Researcher: The target is a DUF952 domain-containing protein from Rhodococcus: MNECIFHVALADDWEGAQRFGEYEGSTRAKTLDQVGFVHAATAGDLEHVLATVYGDLRLPLVVVVVDQDALLAAGVSIRWDERNPSPPGADTRVHRILGAIPLDPDIVLDVLPIEEVGGEWLVPDVSAYTLRDTSR

The starting nanobody, numbered sequentially like the target, is: QVQLQESGGGLVQAGGSLRLSCAASERIFSFNSIGWYRQAPGKEREFVATIRRDGRTYYADSVKGRFTISRDNAKNTVYLQMNSLKPEDTAVYYCAALDEDDGDFVFYWGQGTQVTVSS

The two are predicted to dock like this:
């Protein structure tokens, strides 16, 4: 079992990536070449990222669900930013995908539209892509 | 060096109120947003609320209508007014600043302040 990571993409950029078999976007309208990586977040950070980075953007957005282990197995490195470590017990890490995301269904598990209601981006339900505690 | 400092945590009865403060350096206060996360023991940290530099606010569903975030530009301080507190609001509350710099996300965190809501 593995932890999924989540990328916020412009819907048009993701749709365009379908024709090439891989996604080379990054933050907002910037590209992988311009930024050097594709940003990804944990499920818990999506709301903050949407509010902060995309809150003024009025273009359609999607959340791209990425299987972290499958991405690594395909040869795409993932790093996190250690410059400003989280407080002890916090689980916020900025994930950097160091390459294009292959549009392989084993890597990209889902693409979820993000609704805008009243000028606010609403985080889609990603609970299906988190590990479940099976102890009961 | 501490660049974000939380204050205002404590023990409060259910139904009561508290106001948290997050004092920021001038540099950090210029970031895109400053907001709050919380973490209860044995749980994942969760987003609570954030306020952008332009004043627009965002709230997690669990706190909408009860919590209000605001900023005071003269004091470089962000406040979280917490009303109608419930025992499930018990957590360590962290101030968090987020900036996007040329496509890169930069997070800064405070040390946290304990909020305990007794029944």

Modeller: Every structure and binding outcome here is computed rather than measured.

Researcher: The first step pairs Ser33→His in the nanobody's CDR1 with Tyr59→Ile in CDR2. What happens?

Modeller: Ser33 hydrogen-bonds to target His48 and Thr52, while Tyr59 grazes target Glu47 and Glu120. Predicted binding is reduced, and no reliable pose emerges. Histidine may crowd the serine's site, though either mutation could be responsible.

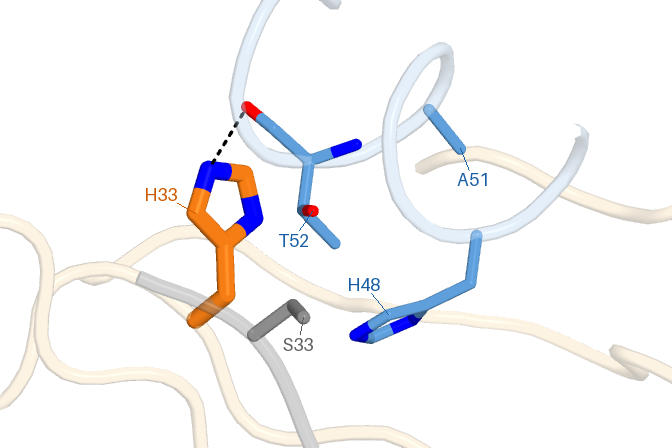
Ser33→His near target His48, Ala51 and Thr52, with the old side chain gray, the new one orange and target residues blue. Each close-up shows one of several predicted models, with close polar atoms joined by dashes; the text follows the consensus of the predictions, so the two can differ.

Researcher: What about Asp104→Gly, Phe105→Tyr, Phe107→Val and Tyr108→Gln in CDR3?

Modeller: Asp104 forms salt bridges with target Arg83 and Arg96, the phenylalanines rest against target histidines and valines, and Tyr108 meets target Asn84. Predicted affinity is lower, with the binding geometry uncertain. Losing both charge pairing and nonpolar bulk is a plausible cause.

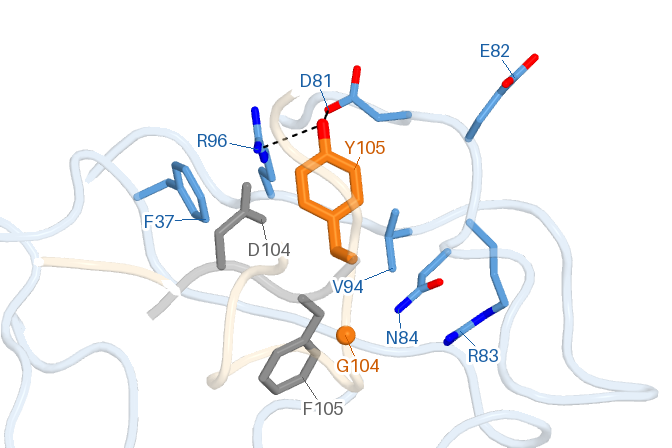
Phe105→Tyr and Asp104→Gly, with target Phe37, Arg83, Val94 and Arg96.

Researcher: And Ser33→Ala alone, at the serine that bonds to target His48 and Thr52?

Modeller: This is expected to be a weaker binder. Its contacts are unresolved, but alanine removes only the hydroxyl, which suggests those hydrogen bonds matter.

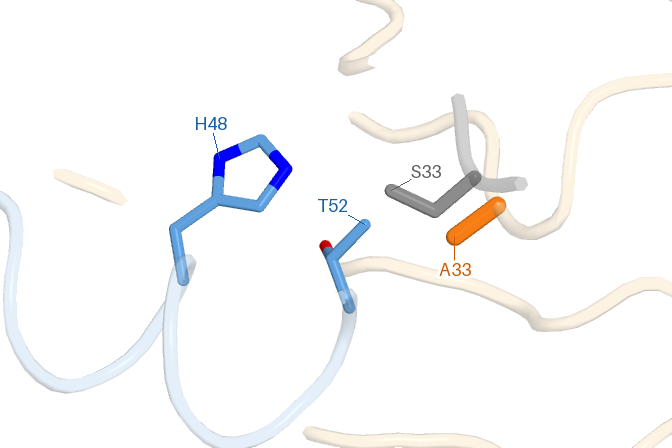
Ser33→Ala beside target His48 and Thr52.

Researcher: How does Phe107→Tyr fare?

Modeller: The phenylalanine lies against target His48 and Val94. The mutation is predicted to destabilize the complex and yields no dependable pose. The added hydroxyl may lack room or a hydrogen-bonding partner.

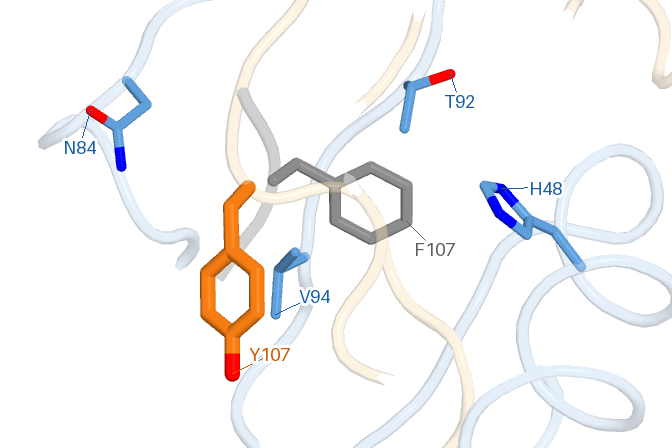
Phe107→Tyr laid onto the parent's pose, near target His48, Asn84, Thr92 and Val94.

Researcher: What do Glu100→Ile and Val106→Ile do in CDR3?

Modeller: Glu100 touches target Val53, and Val106 brushes target Arg83 and Asn84. Predicted affinity is higher, so this becomes the parent. Both isoleucines keep those contacts, although binder Phe105 loses target Thr27. A nonpolar neighbor probably suits Val53 better than a carboxylate, but neither mutation is tested alone.

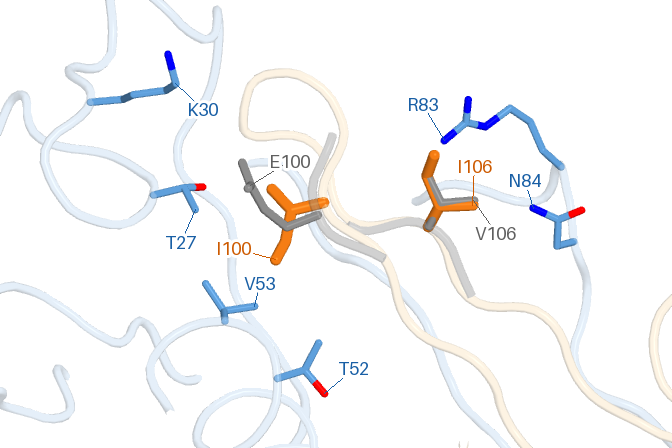
Glu100→Ile and Val106→Ile, with target Val53, Arg83 and Asn84.

Researcher: Next come Ile100→Phe, Asp104→Ser, Phe105→Tyr and Phe107→Thr.

Modeller: On the target, Ile100 meets Val53, Asp104 pairs with both arginines, Phe105 contacts His39 and nearby valines, and Phe107 covers His48, Thr92 and Val94. Predicted binding is greatly reduced, with no trustworthy placement. Lost salt bridges and hydroxyls on a largely nonpolar surface could both contribute.

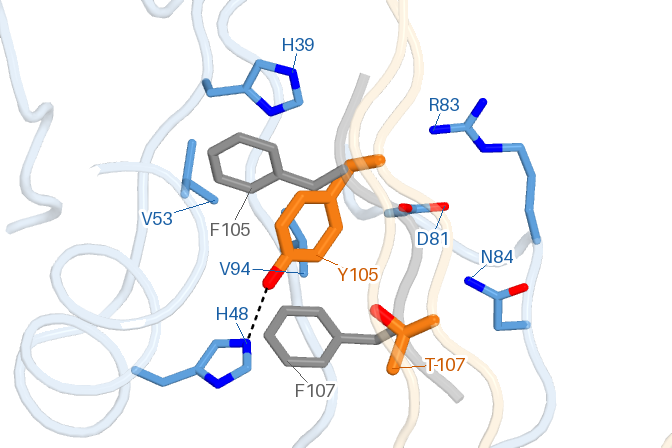
Phe105→Tyr and Phe107→Thr, with target His39, His48, Val53 and Val94.

Researcher: And Leu98→Tyr, Asp102→Asn, Asp104→Lys and Phe105→Tyr, all in CDR3?

Modeller: Leu98 nestles against target His48, Val49 and Thr52, and Phe105 against target His39. Asp102 pairs with target Lys30, and Asp104 with the arginines. Predicted affinity is far lower. The pose is uncertain, but lysine would likely repel those arginines, and asparagine cannot keep a salt bridge.

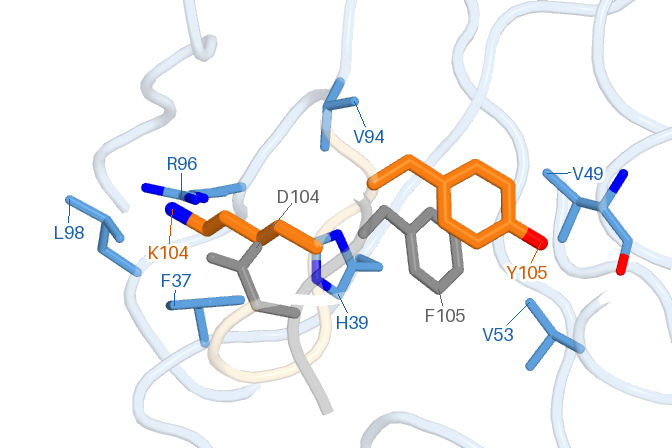
Phe105→Tyr and Asp104→Lys laid onto the parent's pose, near target Phe37, His39, Val53 and Arg96.

Researcher: What if Leu98→Ser alone changes that contact with target His48, Val49 and Thr52?

Modeller: It is predicted to destabilize the complex severely, leaving no credible arrangement. Serine is probably too small and polar to cover the surface that leucine buries.

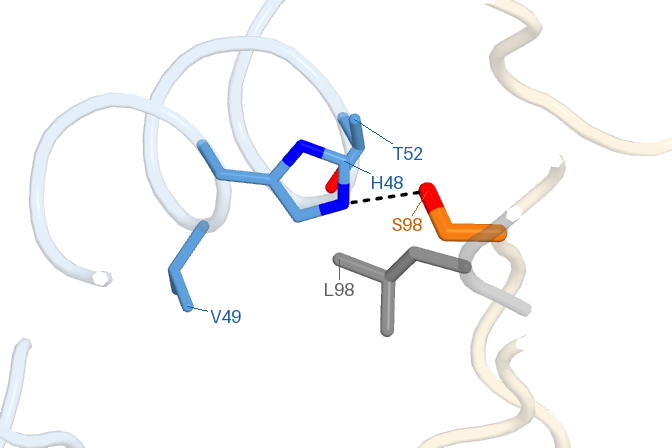
Leu98→Ser beside target His48, Val49 and Thr52.

Researcher: How about Ile34→Met, Arg56→Asn, Asp99→Glu and Phe105→Ile, spanning all three CDRs?

Modeller: Ile34 and Asp99 have no lasting target contact. Arg56 bonds to the backbone of target Gly55 and Gly119 but sits near target Arg58. Phe105 touches target His39, Val49, Val53 and Val94. Predicted binding is improved, and all four mutations carry forward.

Ile105 meets target Thr27, His39 and Val53, while the other three make no steady contact. Binder Ile106 gains packing against target Arg83, and binder Phe107 against target Asp45 and Val49, although CDR3 loses hydrogen bonds to His39. Relieved arginine repulsion or a resettled loop might explain the gain.

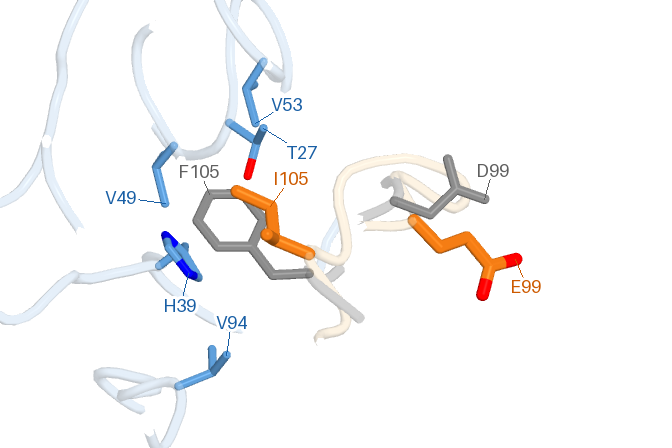
Phe105→Ile and Asp99→Glu, with target Thr27, His39, Val49 and Val53.

Researcher: What does Asn32→Ser do in CDR1?

Modeller: Asn32 only skims target Thr52. The variant is expected to be a weaker binder. Ser32 has no persistent contact, while binder Arg45 gains a hydrogen bond to the backbone of target Asp91. These contacts do not readily explain the loss.

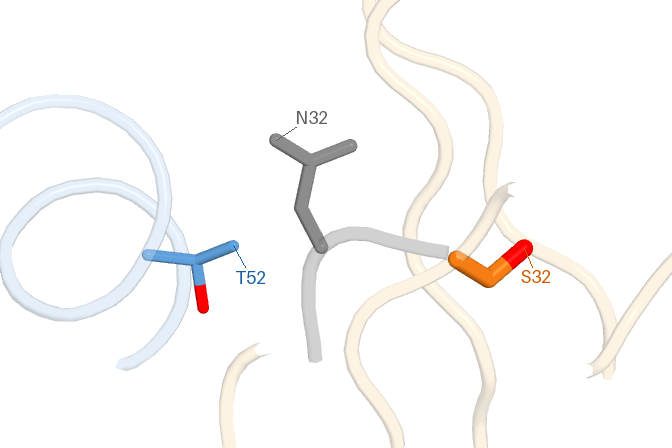
Asn32→Ser near target Thr52.

Researcher: And Arg52→Asn in CDR2 with Gly103→Pro in CDR3?

Modeller: Arg52 bonds to the backbone of target Ala51 and Thr52 and touches target Asp56. Gly103 makes a backbone hydrogen bond to target Thr27. Predicted affinity is much lower, without a convincing pose. Asparagine may lack the reach, and proline may distort the loop.

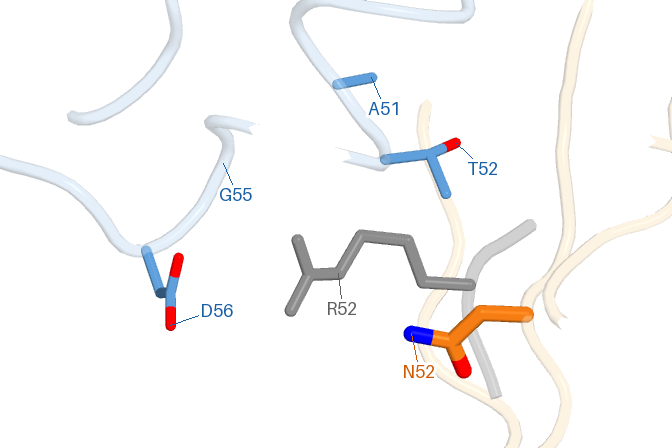
Arg52→Asn near target Ala51, Thr52, Gly55 and Asp56.

Researcher: What follows from Ile105→Ser?

Modeller: Ile105 rests on target Thr27, His39 and Val53. Predicted binding is sharply reduced. New contacts cannot be assigned, but this position seems to need nonpolar bulk.

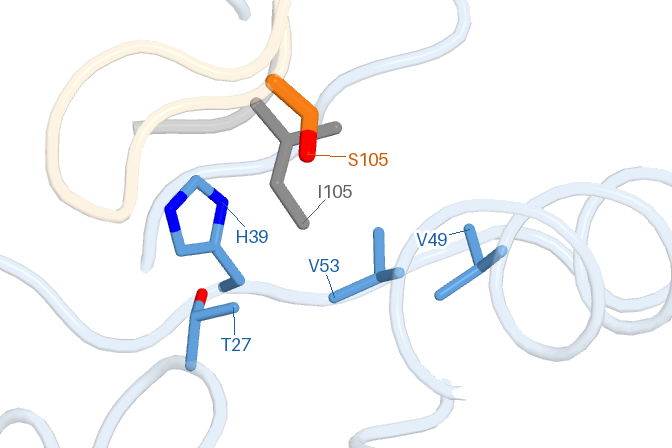
Ile105→Ser among target Thr27, His39, Val49 and Val53.

Researcher: And Asn32→Asp, at the residue that skims target Thr52?

Modeller: That is predicted to stabilize the complex, making it the new parent. Asp32 still hardly touches Thr52. Elsewhere, binder Asp104 and the Ile105 backbone form hydrogen bonds to target His39, and binder Arg52 reaches target Gly55. The benefit may therefore be indirect.

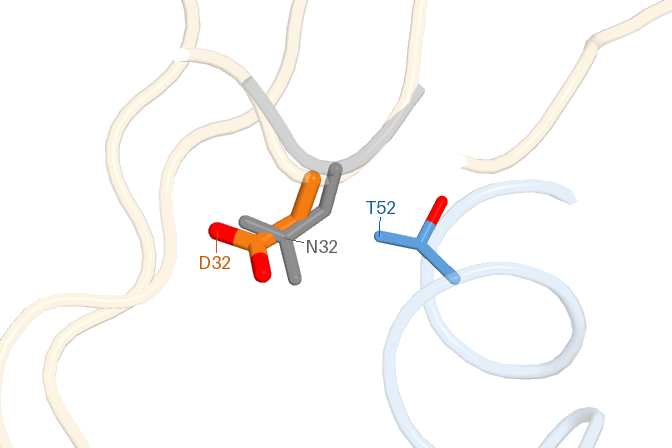
Asn32→Asp near target Thr52.

Researcher: How does Ile105→Pro compare?

Modeller: Ile105 now has that backbone bond and lies against target His39 and Val53. A far weaker binder is expected, with no reliable geometry. Proline lacks an amide hydrogen and restricts the backbone, so it could disrupt both bonding and fit.

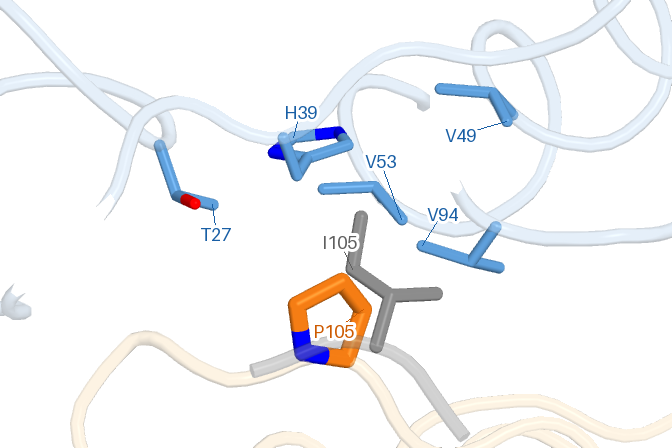
Ile105→Pro among target His39, Val49, Val53 and Val94.

Researcher: What about Asp32→Asn, Thr57→Ala, Leu98→Asp and Ile106→Tyr?

Modeller: Asp32 grazes target Thr52, and Thr57 in CDR2 grazes target Glu120. Leu98 covers target His48, Val49 and Thr52, while Ile106 leans on target Arg83. Predicted affinity is far lower, and the placement is unclear. Burying a charge at 98 is a likely cost, alongside undoing Asp32, but the effects are not separated.

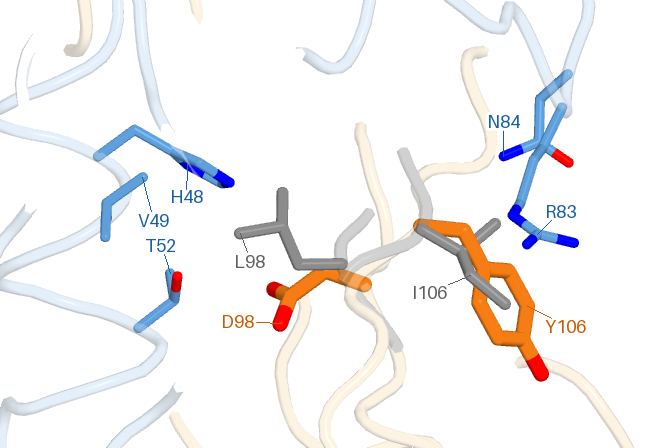
Leu98→Asp and Ile106→Tyr, with target His48, Val49, Thr52 and Arg83.

Researcher: And Gly103→Glu with Phe107→Ile?

Modeller: Gly103 bonds to target Thr27. Phe107 contacts target Asp45, Val49 and Val94, and its backbone bonds to target Asn84. The pair is predicted to destabilize the complex greatly. No firm pose results, but the loop may need glycine's flexibility, the flat ring, or both.

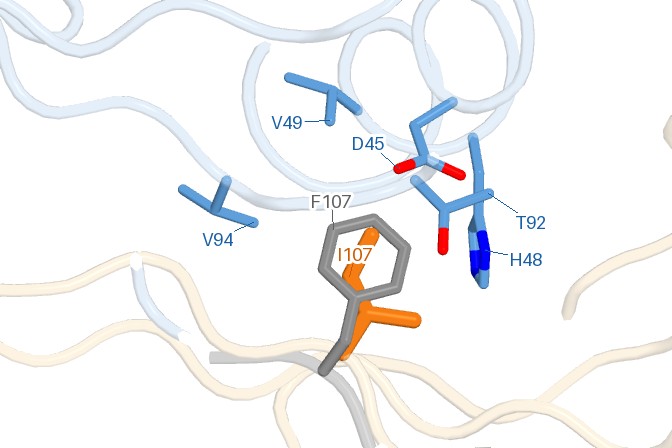
Phe107→Ile among target Asp45, His48, Val49 and Val94.

Researcher: What does Asp104→Ser do by itself?

Modeller: On the target, Asp104 touches Phe37, hydrogen-bonds to His39 and pairs with Arg83 and Arg96. Predicted binding is greatly reduced. Serine merely brushes target Val35, Phe37 and Arg96, and binder Phe107 loses its bond to target Asn84. This points to the carboxylate as an anchor.

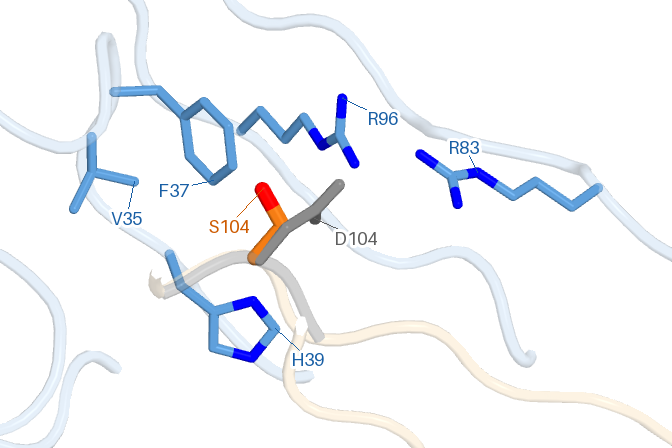
Asp104→Ser among target Phe37, His39, Arg83 and Arg96.

Researcher: And Ser33→Asp, Gly103→Ser, Asp104→Arg and Ile105→Phe?

Modeller: Ser33 bonds to target His48 and Thr52, Gly103 to target Thr27, Asp104 to the arginines, and Ile105 to target His39. A much weaker binder is expected, with its contacts unresolved. Arginine facing arginines is a plausible cause, though the other mutations may contribute.

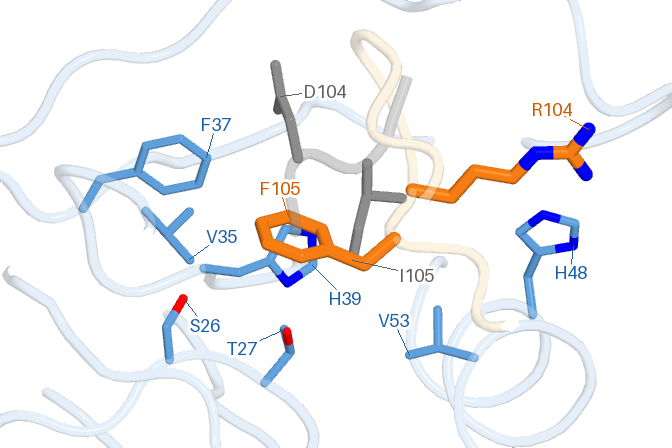
Ile105→Phe and Asp104→Arg, with target Thr27, Phe37, His39 and Val53.

Researcher: Which design is best overall?

Modeller: The one carrying Asn32→Asp, Ile34→Met, Arg56→Asn, Asp99→Glu, Glu100→Ile, Phe105→Ile and Val106→Ile: QVQLQESGGGLVQAGGSLRLSCAASERIFSFDSMGWYRQAPGKEREFVATIRRDGNTYYADSVKGRFTISRDNAKNTVYLQMNSLKPEDTAVYYCAALEIDDGDIIFYWGQGTQVTVSS

Its predicted affinity is far higher than the starting nanobody's, with moderate confidence in the modelled interface.

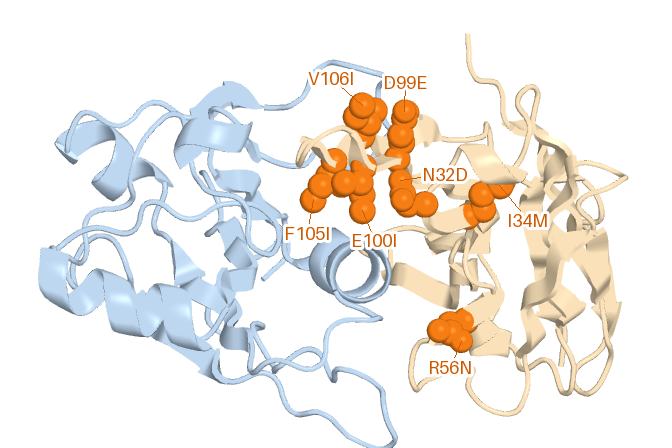
The final complex, with the target pale blue, the binder pale orange and mutated side chains as orange spheres.

Researcher: So what does this target want from a binder?

Modeller: The predictions favor aspartate at binder position 104, facing target Arg83 and Arg96, and serine at 33, bonding to target His48 and Thr52. They also favor nonpolar Leu98, Ile105 and Phe107 over the target surface around Val49, Val53 and Val94. Single mutations support each of these, as well as the peripheral Asp32. Ile100, Asp102, Gly103 and Arg52 in the binder make plausible contacts, but their evidence comes only from combined mutations.

The predictions argue against removing the charge at 104 or the hydroxyl at 33, putting serine at 98 or 105, adding a hydroxyl to the ring at 107, or constraining 105 with proline.